# Redesigning a nanobody against a DUF304 domain-containing protein

The target is a DUF304 domain-containing protein from Streptomycetaceae.

Target sequence: MPEPLYDRTSRLCAWDDLDPPLRAALQAEAETELLGDIAAVLVGCVETRSMPRRRPGVLSRLLGGGPLRASRTAVVLLPRHLLVAVTDVRTGTTSACSGRLGDITVTEVDQRLAVDSGVSVTTRWSDSSEASSLHIGLGDDPAGASFRGRLRHAVQAAKSS

Starting nanobody, numbered sequentially along the chain: EVQLLESGGGEVQPGGSLRLSCAASGFTFSDNIMSWYRQAPGKQREWVSTIYTDGSTYYAESVKGRFTISRDNAKNTLYLQMSSLRAEDTAVYYCAKEIIRPWGGSQIRIAPDYWGQGTLVTVKP

Predicted complex (target, then binder):
């Protein structure tokens, strides 16, 4: 079994309690994709801190063996959309994307890719012309488990309406 | 040189079945995640199904229970068994080789890096 690359800790949080760079990135994504006011329609929000382990992992070797970096991730659930933002703790570099819940398939984590705790989501992400799978890291903890449950329920509900 | 060649497409009545094949060469087939996508006329290409290296399989909701993805690593061949076909399944079907990429430094994206030329499936109205 490959060893995980990160120790991850999640917390369910209010919109105003998100780390400010993450909140700013999500606001910008919502504006670009015309998703409306996040705060007004928020269904769920989780922030995850990912701390790299101090040994090489399988994924690090697959990606060329470079040093792993600590990050903070926000995953935000709206009635019809999922938004994800990641900030590199050291540099402040931030990435964000979104997808429609009606088009999402939630998939199991492939242990042979050394993908640790989290959830894999396949959809046409806002930053891609083709559908792709994004593994979103979440803590192996009650907050991570709670958010995974909320996500699965929301995807099911979106496909029923 | 990576090559993916789809075959098995054709015309079929509603409720019918077809089996698509994708012959792969130019890479170690058993080490790679493989997928099927499709593109209906006038629409964007959409994901259909993925099979991982451990044999685990995943499907778009629109095909779940009707389509089965499989692979034969000895023959370097990917398959899509389609049953209970409907008019909305009419599309060009593409075989794809997936690649693992970092996203945001700490997340992982799995996305296609090579495509076949496609094979047309037509389900008669």
């Amino acid at each position: 079994m490959p060893e995980p690359l990160y120790d991850r800790t999640s917390r369910l949080c209010a919109w105003d309690d998100l780390d400010p760079p993450l909140r700013a990135a999500l606001q910008a994504e919502a504006e670009t994709e015309l998703l409306g006011d996040i705060a007004a329609v928020l269904v769920g929000c989780v922030e995850t801190r990912s701390m790299p382990r101090r040994r090489p992992g399988v994924l690090s070797r697959l990606l060329g063996g470079g040093p792993l970096r600590a990050s903070r991730t926000a995953v935000v659930l709206l009635p019809r959309h999922l938004l994800v933002a990641v900030t590199d703790v050291r540099t402040g570099t931030t990435s964000a994307c979104s997808g429609r819940l009606g088009d999402i398939t939630v998939t199991e984590v492939d242990q042979r890719l050394a993908v640790d705790s989290g959830v894999s989501v396949t959809t046409r992400w806002s930053d891609s012309s083709e559908a792709s799978s994004l593994h979103i890291g979440l803590g192996d903890d009650p907050a991570g488990a709670s958010f995974r449950g909320r996500l699965r329920h929301a995807v099911q509900a979106a496909k029923s309406s | 040189e990576v090559q993916l060649l789809e075959s098995g497409g054709g015309e079929v009545q509603p409720g019918g079945s077809l089996r698509l094949s994708c012959a792969a060469s130019g890479f170690t087939f058993s080490d790679n995640i493989m997928s099927w996508y499709r593109q209906a006329p006038g629409k964007q290409r959409e994901w259909v199904s993925t099979i991982y290296t451990d044999g685990s399989t995943y499907y778009a909701e629109s095909v779940k229970g009707r389509f089965t993805i499989s692979r034969d690593n000895a023959k370097n061949t990917l398959y899509l068994q389609m049953s209970s076909l409907r008019a909305e399944d009419t599309a060009v079907y593409y075989c794809a080789k997936e690649i693992i990429r970092p996203w945001g430094g700490s997340q992982i994206r799995i996305a296609p890096d090579y495509w076949g030329q496609g094979t047309l499936v037509t389900v008669k109205p």

All structures and binding outcomes here come from computation, and none has been measured.

## Trial 1: I33R and G104R

The nanobody receives two arginines, I33R in its CDR1 loop and G104R in CDR3, and predicted affinity decreases sharply. In the starting design, I33 makes no lasting contact with the target, while G104 just brushes the target's V86 and S95. The variant cannot be placed reliably on the target, so its contacts are unknown.

Glycine fits where other residues cannot, and a long, charged side chain at 104 may crowd the target's strands, although I33R could also contribute. The starting sequence remains the working design, the one on which the next replacements are made.

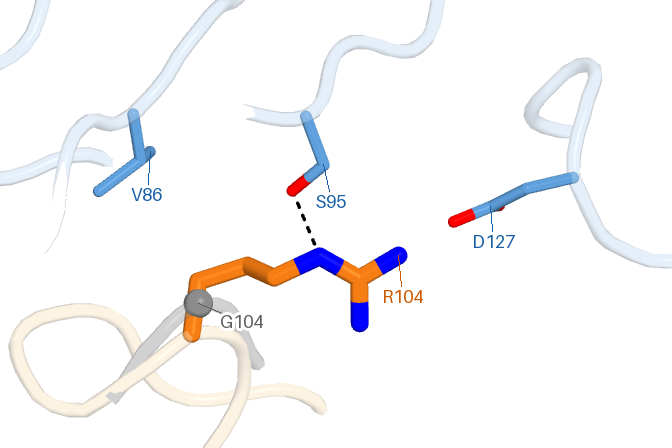
G104R near the target's V86, S95 and D127, with the old residue in gray, the new side chain in orange and target residues in blue. Each close-up shows one of several predicted models, with close polar atoms joined by dashes; the text counts only contacts that most of the models share.

## Trial 2: S106P and I110L

With S106P and I110L, both in CDR3, the nanobody is expected to be a much weaker binder. Its S106 normally rests against the target's Y6, hydrogen bonds to S71 and uses its backbone to bond with R8. Its I110 forms a backbone-to-backbone hydrogen bond with the target's S133.

No dependable complex emerges for the variant. Proline removes serine's hydroxyl and constrains the backbone, which could upset the bonds at 106, while leucine favors an extended strand less than isoleucine does. Their effects cannot be separated, and neither is kept.

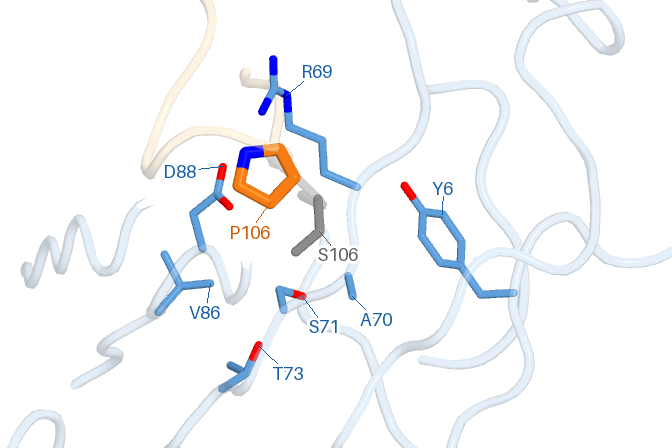
S106P among target residues including Y6, S71 and T73.

## Trial 3: S106G and R109G

The CDR3 replacements S106G and R109G come out far behind in the prediction. In the working design, R109 lies against the target's W125 and S132 and forms a salt bridge with D127, while S106 engages the target's Y6, R8 and S71.

The variant's position on the target is uncertain. Glycine strips away both side chains and adds flexibility, so the loop plausibly loses contacts and shape together. Both replacements are dropped.

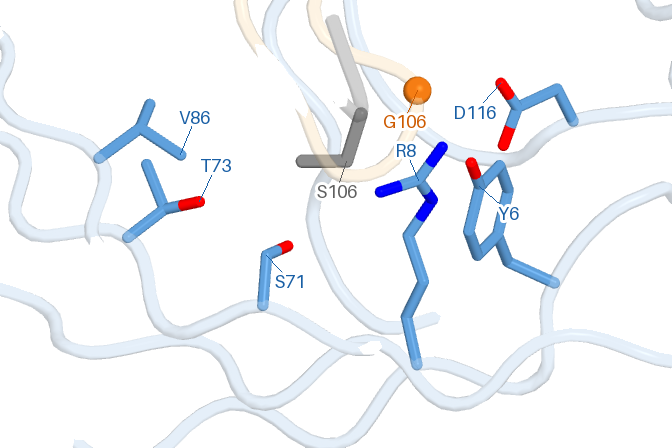
S106G with nearby target residues, including Y6, R8 and S71.

## Trial 4: G104F

Predicted affinity is far lower with the single CDR3 replacement G104F. The original glycine only grazes the target's V86 and S95, and the phenylalanine variant finds no convincing binding arrangement.

This time the loss traces to one position. A hydrophobic ring might seem a good neighbor for valine, but this result and the earlier arginine variant suggest that the site lacks room, or that the loop needs backbone angles most accessible to glycine. G104 stays.

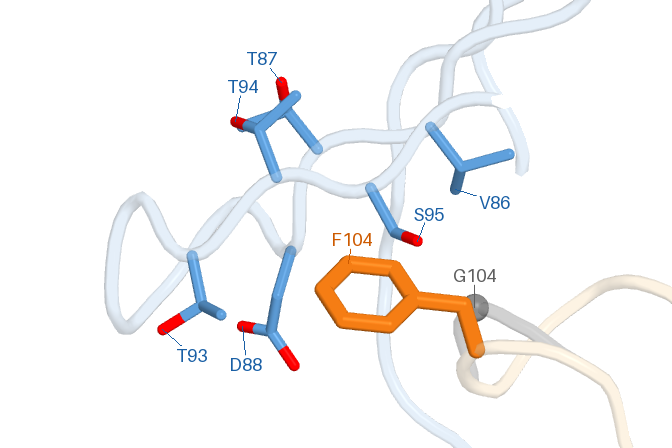
G104F beside the target's V86 to D88 and T93 to S95.

## Trial 5: Y52F and I108V

Pairing Y52F in CDR2 with I108V in CDR3 makes predicted affinity decrease steeply. The nanobody's Y52 sits against the target's D110. Its I108 nestles against the target's L59 and V115 and pairs backbones with H135.

Both replacements are modest, removing a hydroxyl at 52 and a carbon at 108, yet the variant has no trustworthy placement. Valine may fill the hydrophobic site less well, and phenylalanine may be a poorer neighbor for aspartate, but the contacts do not explain so large a loss. The working design is unchanged.

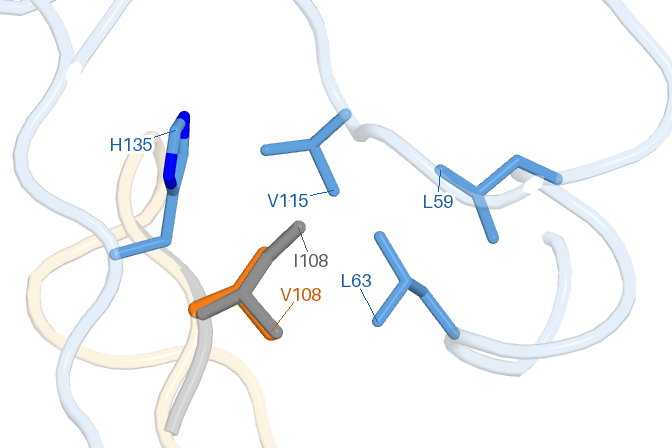
I108V with the target's L59, L63, V115 and H135.

## Trial 6: A111Q

With A111Q in CDR3, the nanobody is expected to be a stronger binder. Alanine makes only glancing contact with the target's S132, and glutamine does the same, so the contacts leave the gain unexplained. A polar side chain may suit this edge of the interface, or it may influence the loop's shape. A111Q joins the working design.

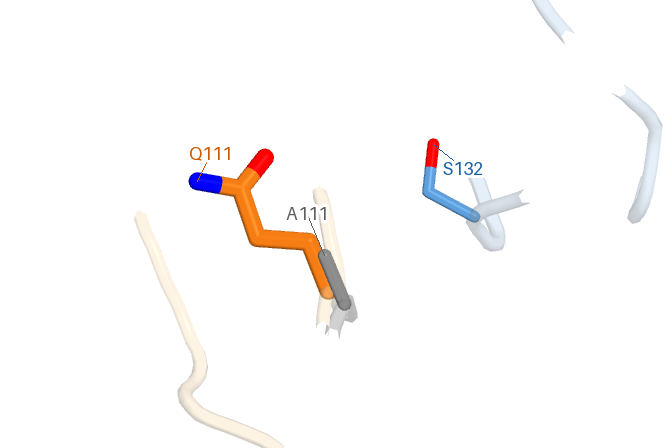
A111Q next to the target's S132.

## Trial 7: P102L, S106G and I110L

Three CDR3 replacements, P102L, S106G and I110L, leave predicted affinity much lower than that of the new working design. P102 skims the target's L63, and leucine extends toward Y6 and L68 as well without settling against any of them. L110 preserves the backbone bond to the target's S133.

The clearest change is at 106, where glycine loses the hydrogen bonds to the target's R8 and S71 and most of the contact with Y6. Farther away, the nanobody's R45 loses its backbone bond to the target's R124, and its Y58 loses contact with the target's T107. Weaker anchoring at 106 is a reasonable explanation, although this trial does not isolate it. None of the three is kept.

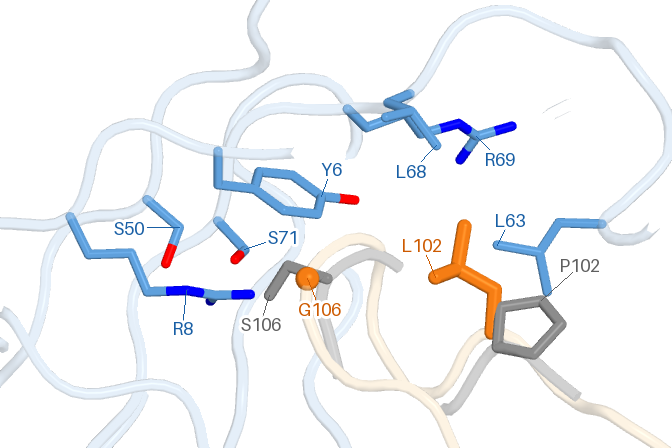
S106G and P102L with target residues including Y6, R8, L63, L68 and S71.

## Trial 8: Y58Q, P102L and P112V

The combination of Y58Q in CDR2 with P102L and P112V in CDR3 comes out behind in the prediction. Q58 retains tyrosine's contacts with the target's T107 and E108 and adds a hydrogen bond to T107. L102 sits more firmly against the target's L63, and the framework's W47 also reaches T107 on the target.

However, V112 gives up proline's contact with the target's E130, and the framework's Y37 loses its hydrogen bond to the backbone of the target's A131. Removing two prolines may loosen CDR3 enough to outweigh the added contacts. The set is discarded.

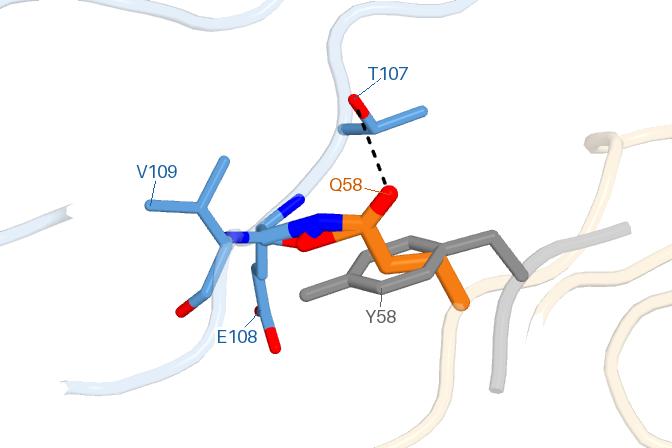
Y58Q alongside the target's T107, E108 and V109.

## Trial 9: R101K

Predicted affinity is about the same after R101K in CDR3. Arginine and lysine both make only faint contact with the target's L63, and although the nanobody's I108 gains packing against the target's H135, no clear benefit follows. Exchanging one positive side chain for another at the margin of the interface seems to matter little. The working design keeps arginine.

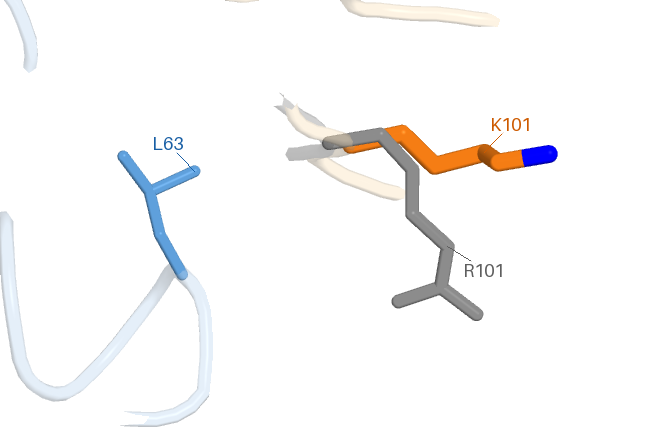
R101K near the target's L63.

## Trial 10: Y58Q, R101K and I110V

When Y58Q in CDR2 is combined with R101K and I110V in CDR3, predicted affinity increases. Q58 stays against the target's T107 and hydrogen bonds to it, this time giving up the contacts with E108. K101 has no persistent partner, V110 keeps the backbone bond to the target's S133, and the nanobody's I100 picks up contact with the target's L113.

Glutamine's amide is a natural partner for a threonine hydroxyl, and valine shares the branching near the backbone that suits isoleucine to strands. Either could contribute, and R101K alone made little difference, but the gain can only be assigned to the group. All three enter the working design.

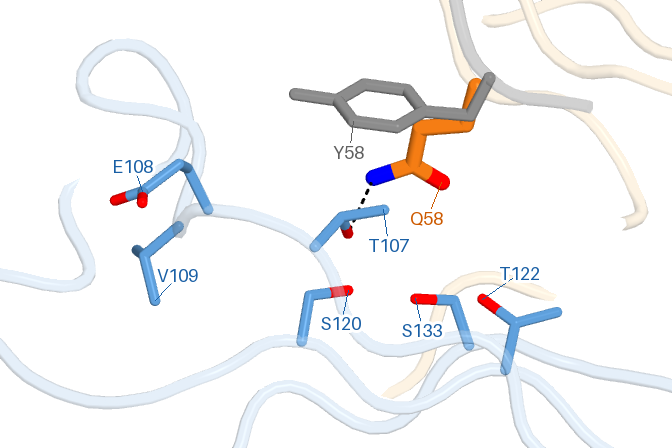
Y58Q amid target residues including T107, E108 and T122.

## Trial 11: D54N

The CDR2 replacement D54N comes out roughly level in the prediction. D54 lies against the target's R112 and close to its D110, which carries the same negative charge. Neutral asparagine keeps the R112 contact and hydrogen bonds to D110.

That looks favorable locally, but the nanobody's I100 and I108 both lose contact with the target's L113, which may cancel the benefit. D54N is not carried forward.

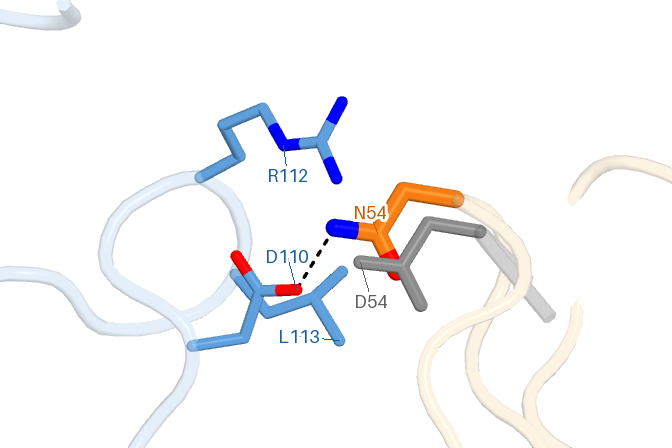
D54N with the target's D110, R112 and L113.

## Trial 12: E98M and V110I

E98M and V110I, the latter restoring CDR3's original isoleucine, come out ahead in the prediction. Neither glutamate nor methionine at 98 touches the target consistently, and position 110 keeps its backbone bond to the target's S133.

Elsewhere, the nanobody's Q107 gains contact with the target's V86. Its Q44 and G105 lose hydrogen bonds to the target's R124 and Y6, respectively, and its I100 parts from the target's L113. These shifts do not account for the improvement, which might instead arise from how the loop supports itself. Both replacements are adopted.

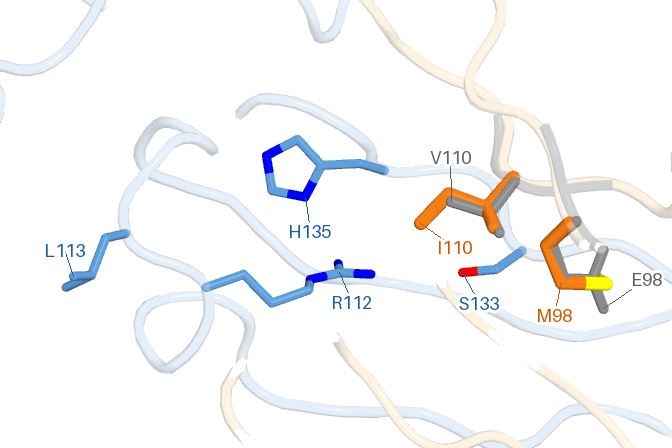
V110I and E98M with the target's R112, L113, S133 and H135.

## Trial 13: I100Y, R109P and P112S

A nanobody carrying I100Y, R109P and P112S in CDR3 is expected to be a far weaker binder. In the working design, I100 only brushes the target's L62, P112 rests against its E130, and R109 meets its W125, S132 and D127.

The variant yields no reliable complex. Proline at 109 cannot form the salt bridge and could distort the stretch between I108 and I110, both of which pair with the target's backbone. The other two replacements may add to the loss, and all three are set aside.

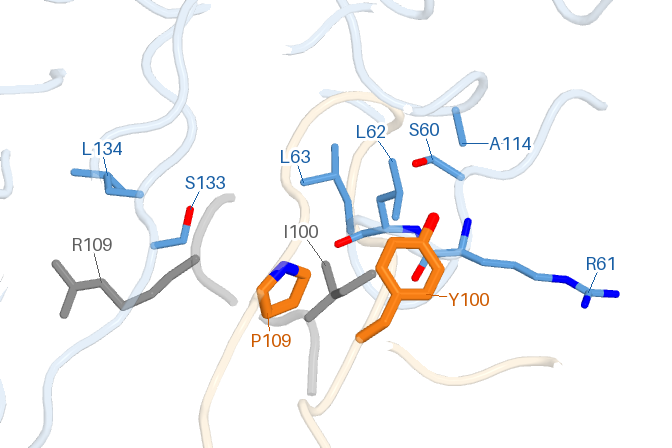
R109P and I100Y, with the variant overlaid on the earlier design's pose, near target residues including L62, L63, S133 and L134.

## Trial 14: W103L

Predicted affinity decreases with W103L in CDR3. Tryptophan spreads across the target's V84, V86, S95, A96, C97 and L134 and hydrogen bonds to D127. Of these partners, leucine retains only L134, while the nanobody's Y52 gains contact with the target's L113.

Hydrophobic character alone appears insufficient here, since leucine neither covers the patch nor offers D127 a polar partner. W103 is retained.

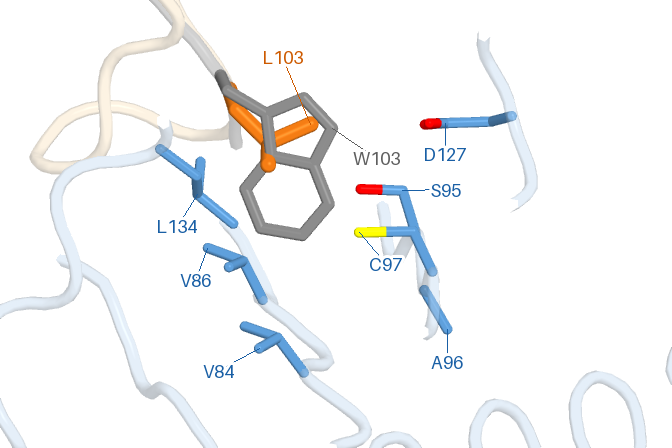
W103L against the target's V84, V86, S95, A96, C97, D127 and L134.

## Trial 15: W103K, S106D and R109L

Together, the CDR3 replacements W103K, S106D and R109L leave predicted affinity essentially unchanged. K103 gives up tryptophan's broad packing but forms a salt bridge with the target's D127, taking over that role from R109. L109 lies against the target's S132 and L134.

D106 forms a salt bridge with the target's R8 and hydrogen bonds to S50, S71 and T73 while staying against Y6. Next door, Q107 loses its bonds to the target's T73 and G137 and gains contact with L134. The new polar network may offset the lost packing, although no replacement here is tested alone. The working design stays as it is.

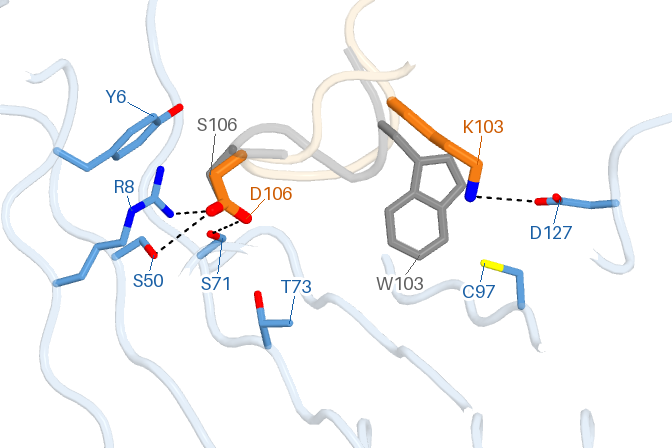
S106D and W103K with target residues including R8, S50, S71, T73 and D127.

## The final design: Y58Q, E98M, R101K and A111Q

The best design is the one from trial 12, which carries Y58Q, E98M, R101K and A111Q, with position 110 back at isoleucine. Its predicted affinity is far higher than that of the starting nanobody, and its interface is modelled with confidence.

Final sequence: EVQLLESGGGEVQPGGSLRLSCAASGFTFSDNIMSWYRQAPGKQREWVSTIYTDGSTQYAESVKGRFTISRDNAKNTLYLQMSSLRAEDTAVYYCAKMIIKPWGGSQIRIQPDYWGQGTLVTVKP

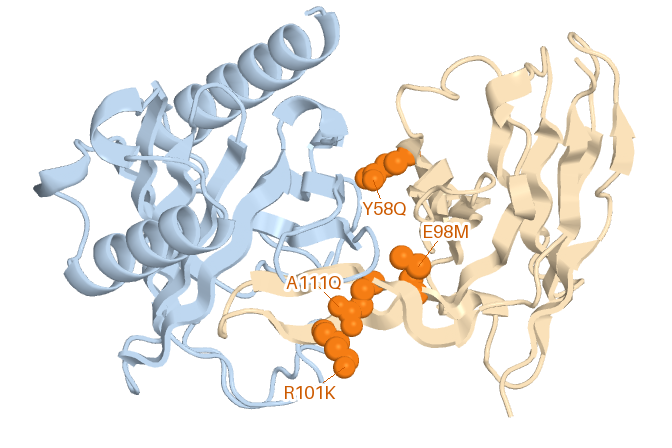
The whole final complex, with the target in pale blue, the nanobody in pale orange and side chains that differ from the start as orange spheres.

## What this target wants from a binder

The predictions favor a CDR3 that runs along the target's S133 to H135 strand, held by backbone bonds from I108 and from isoleucine or valine at 110. Around it, the nanobody's W103 covers a largely hydrophobic patch, its R109 pairs with the target's D127, and its Q107 bonds to the target's T73 and G137. Position 106 suits a small hydrogen-bonding side chain facing the target's R8 and S71. The combination of K103, D106 and L109 does about as well, and it too supplies a positive partner for D127.

Outside that core, the framework's Y37, Q44, R45, W47 and W115 broaden the interface, Q58 offers an amide to the target's T107, and P112 rests against the target's E130. The predicted gains come with the core largely preserved and its surroundings adjusted, and only glutamine at 111 is shown to help by itself.

The predictions argue against bulk at 104 and against leucine alone at 103. On the less direct evidence of combined replacements, they also disfavor glycine or proline at 106 and 109, leucine at 110, removing the prolines at 102 and 112, and trimming Y52 and I108 together.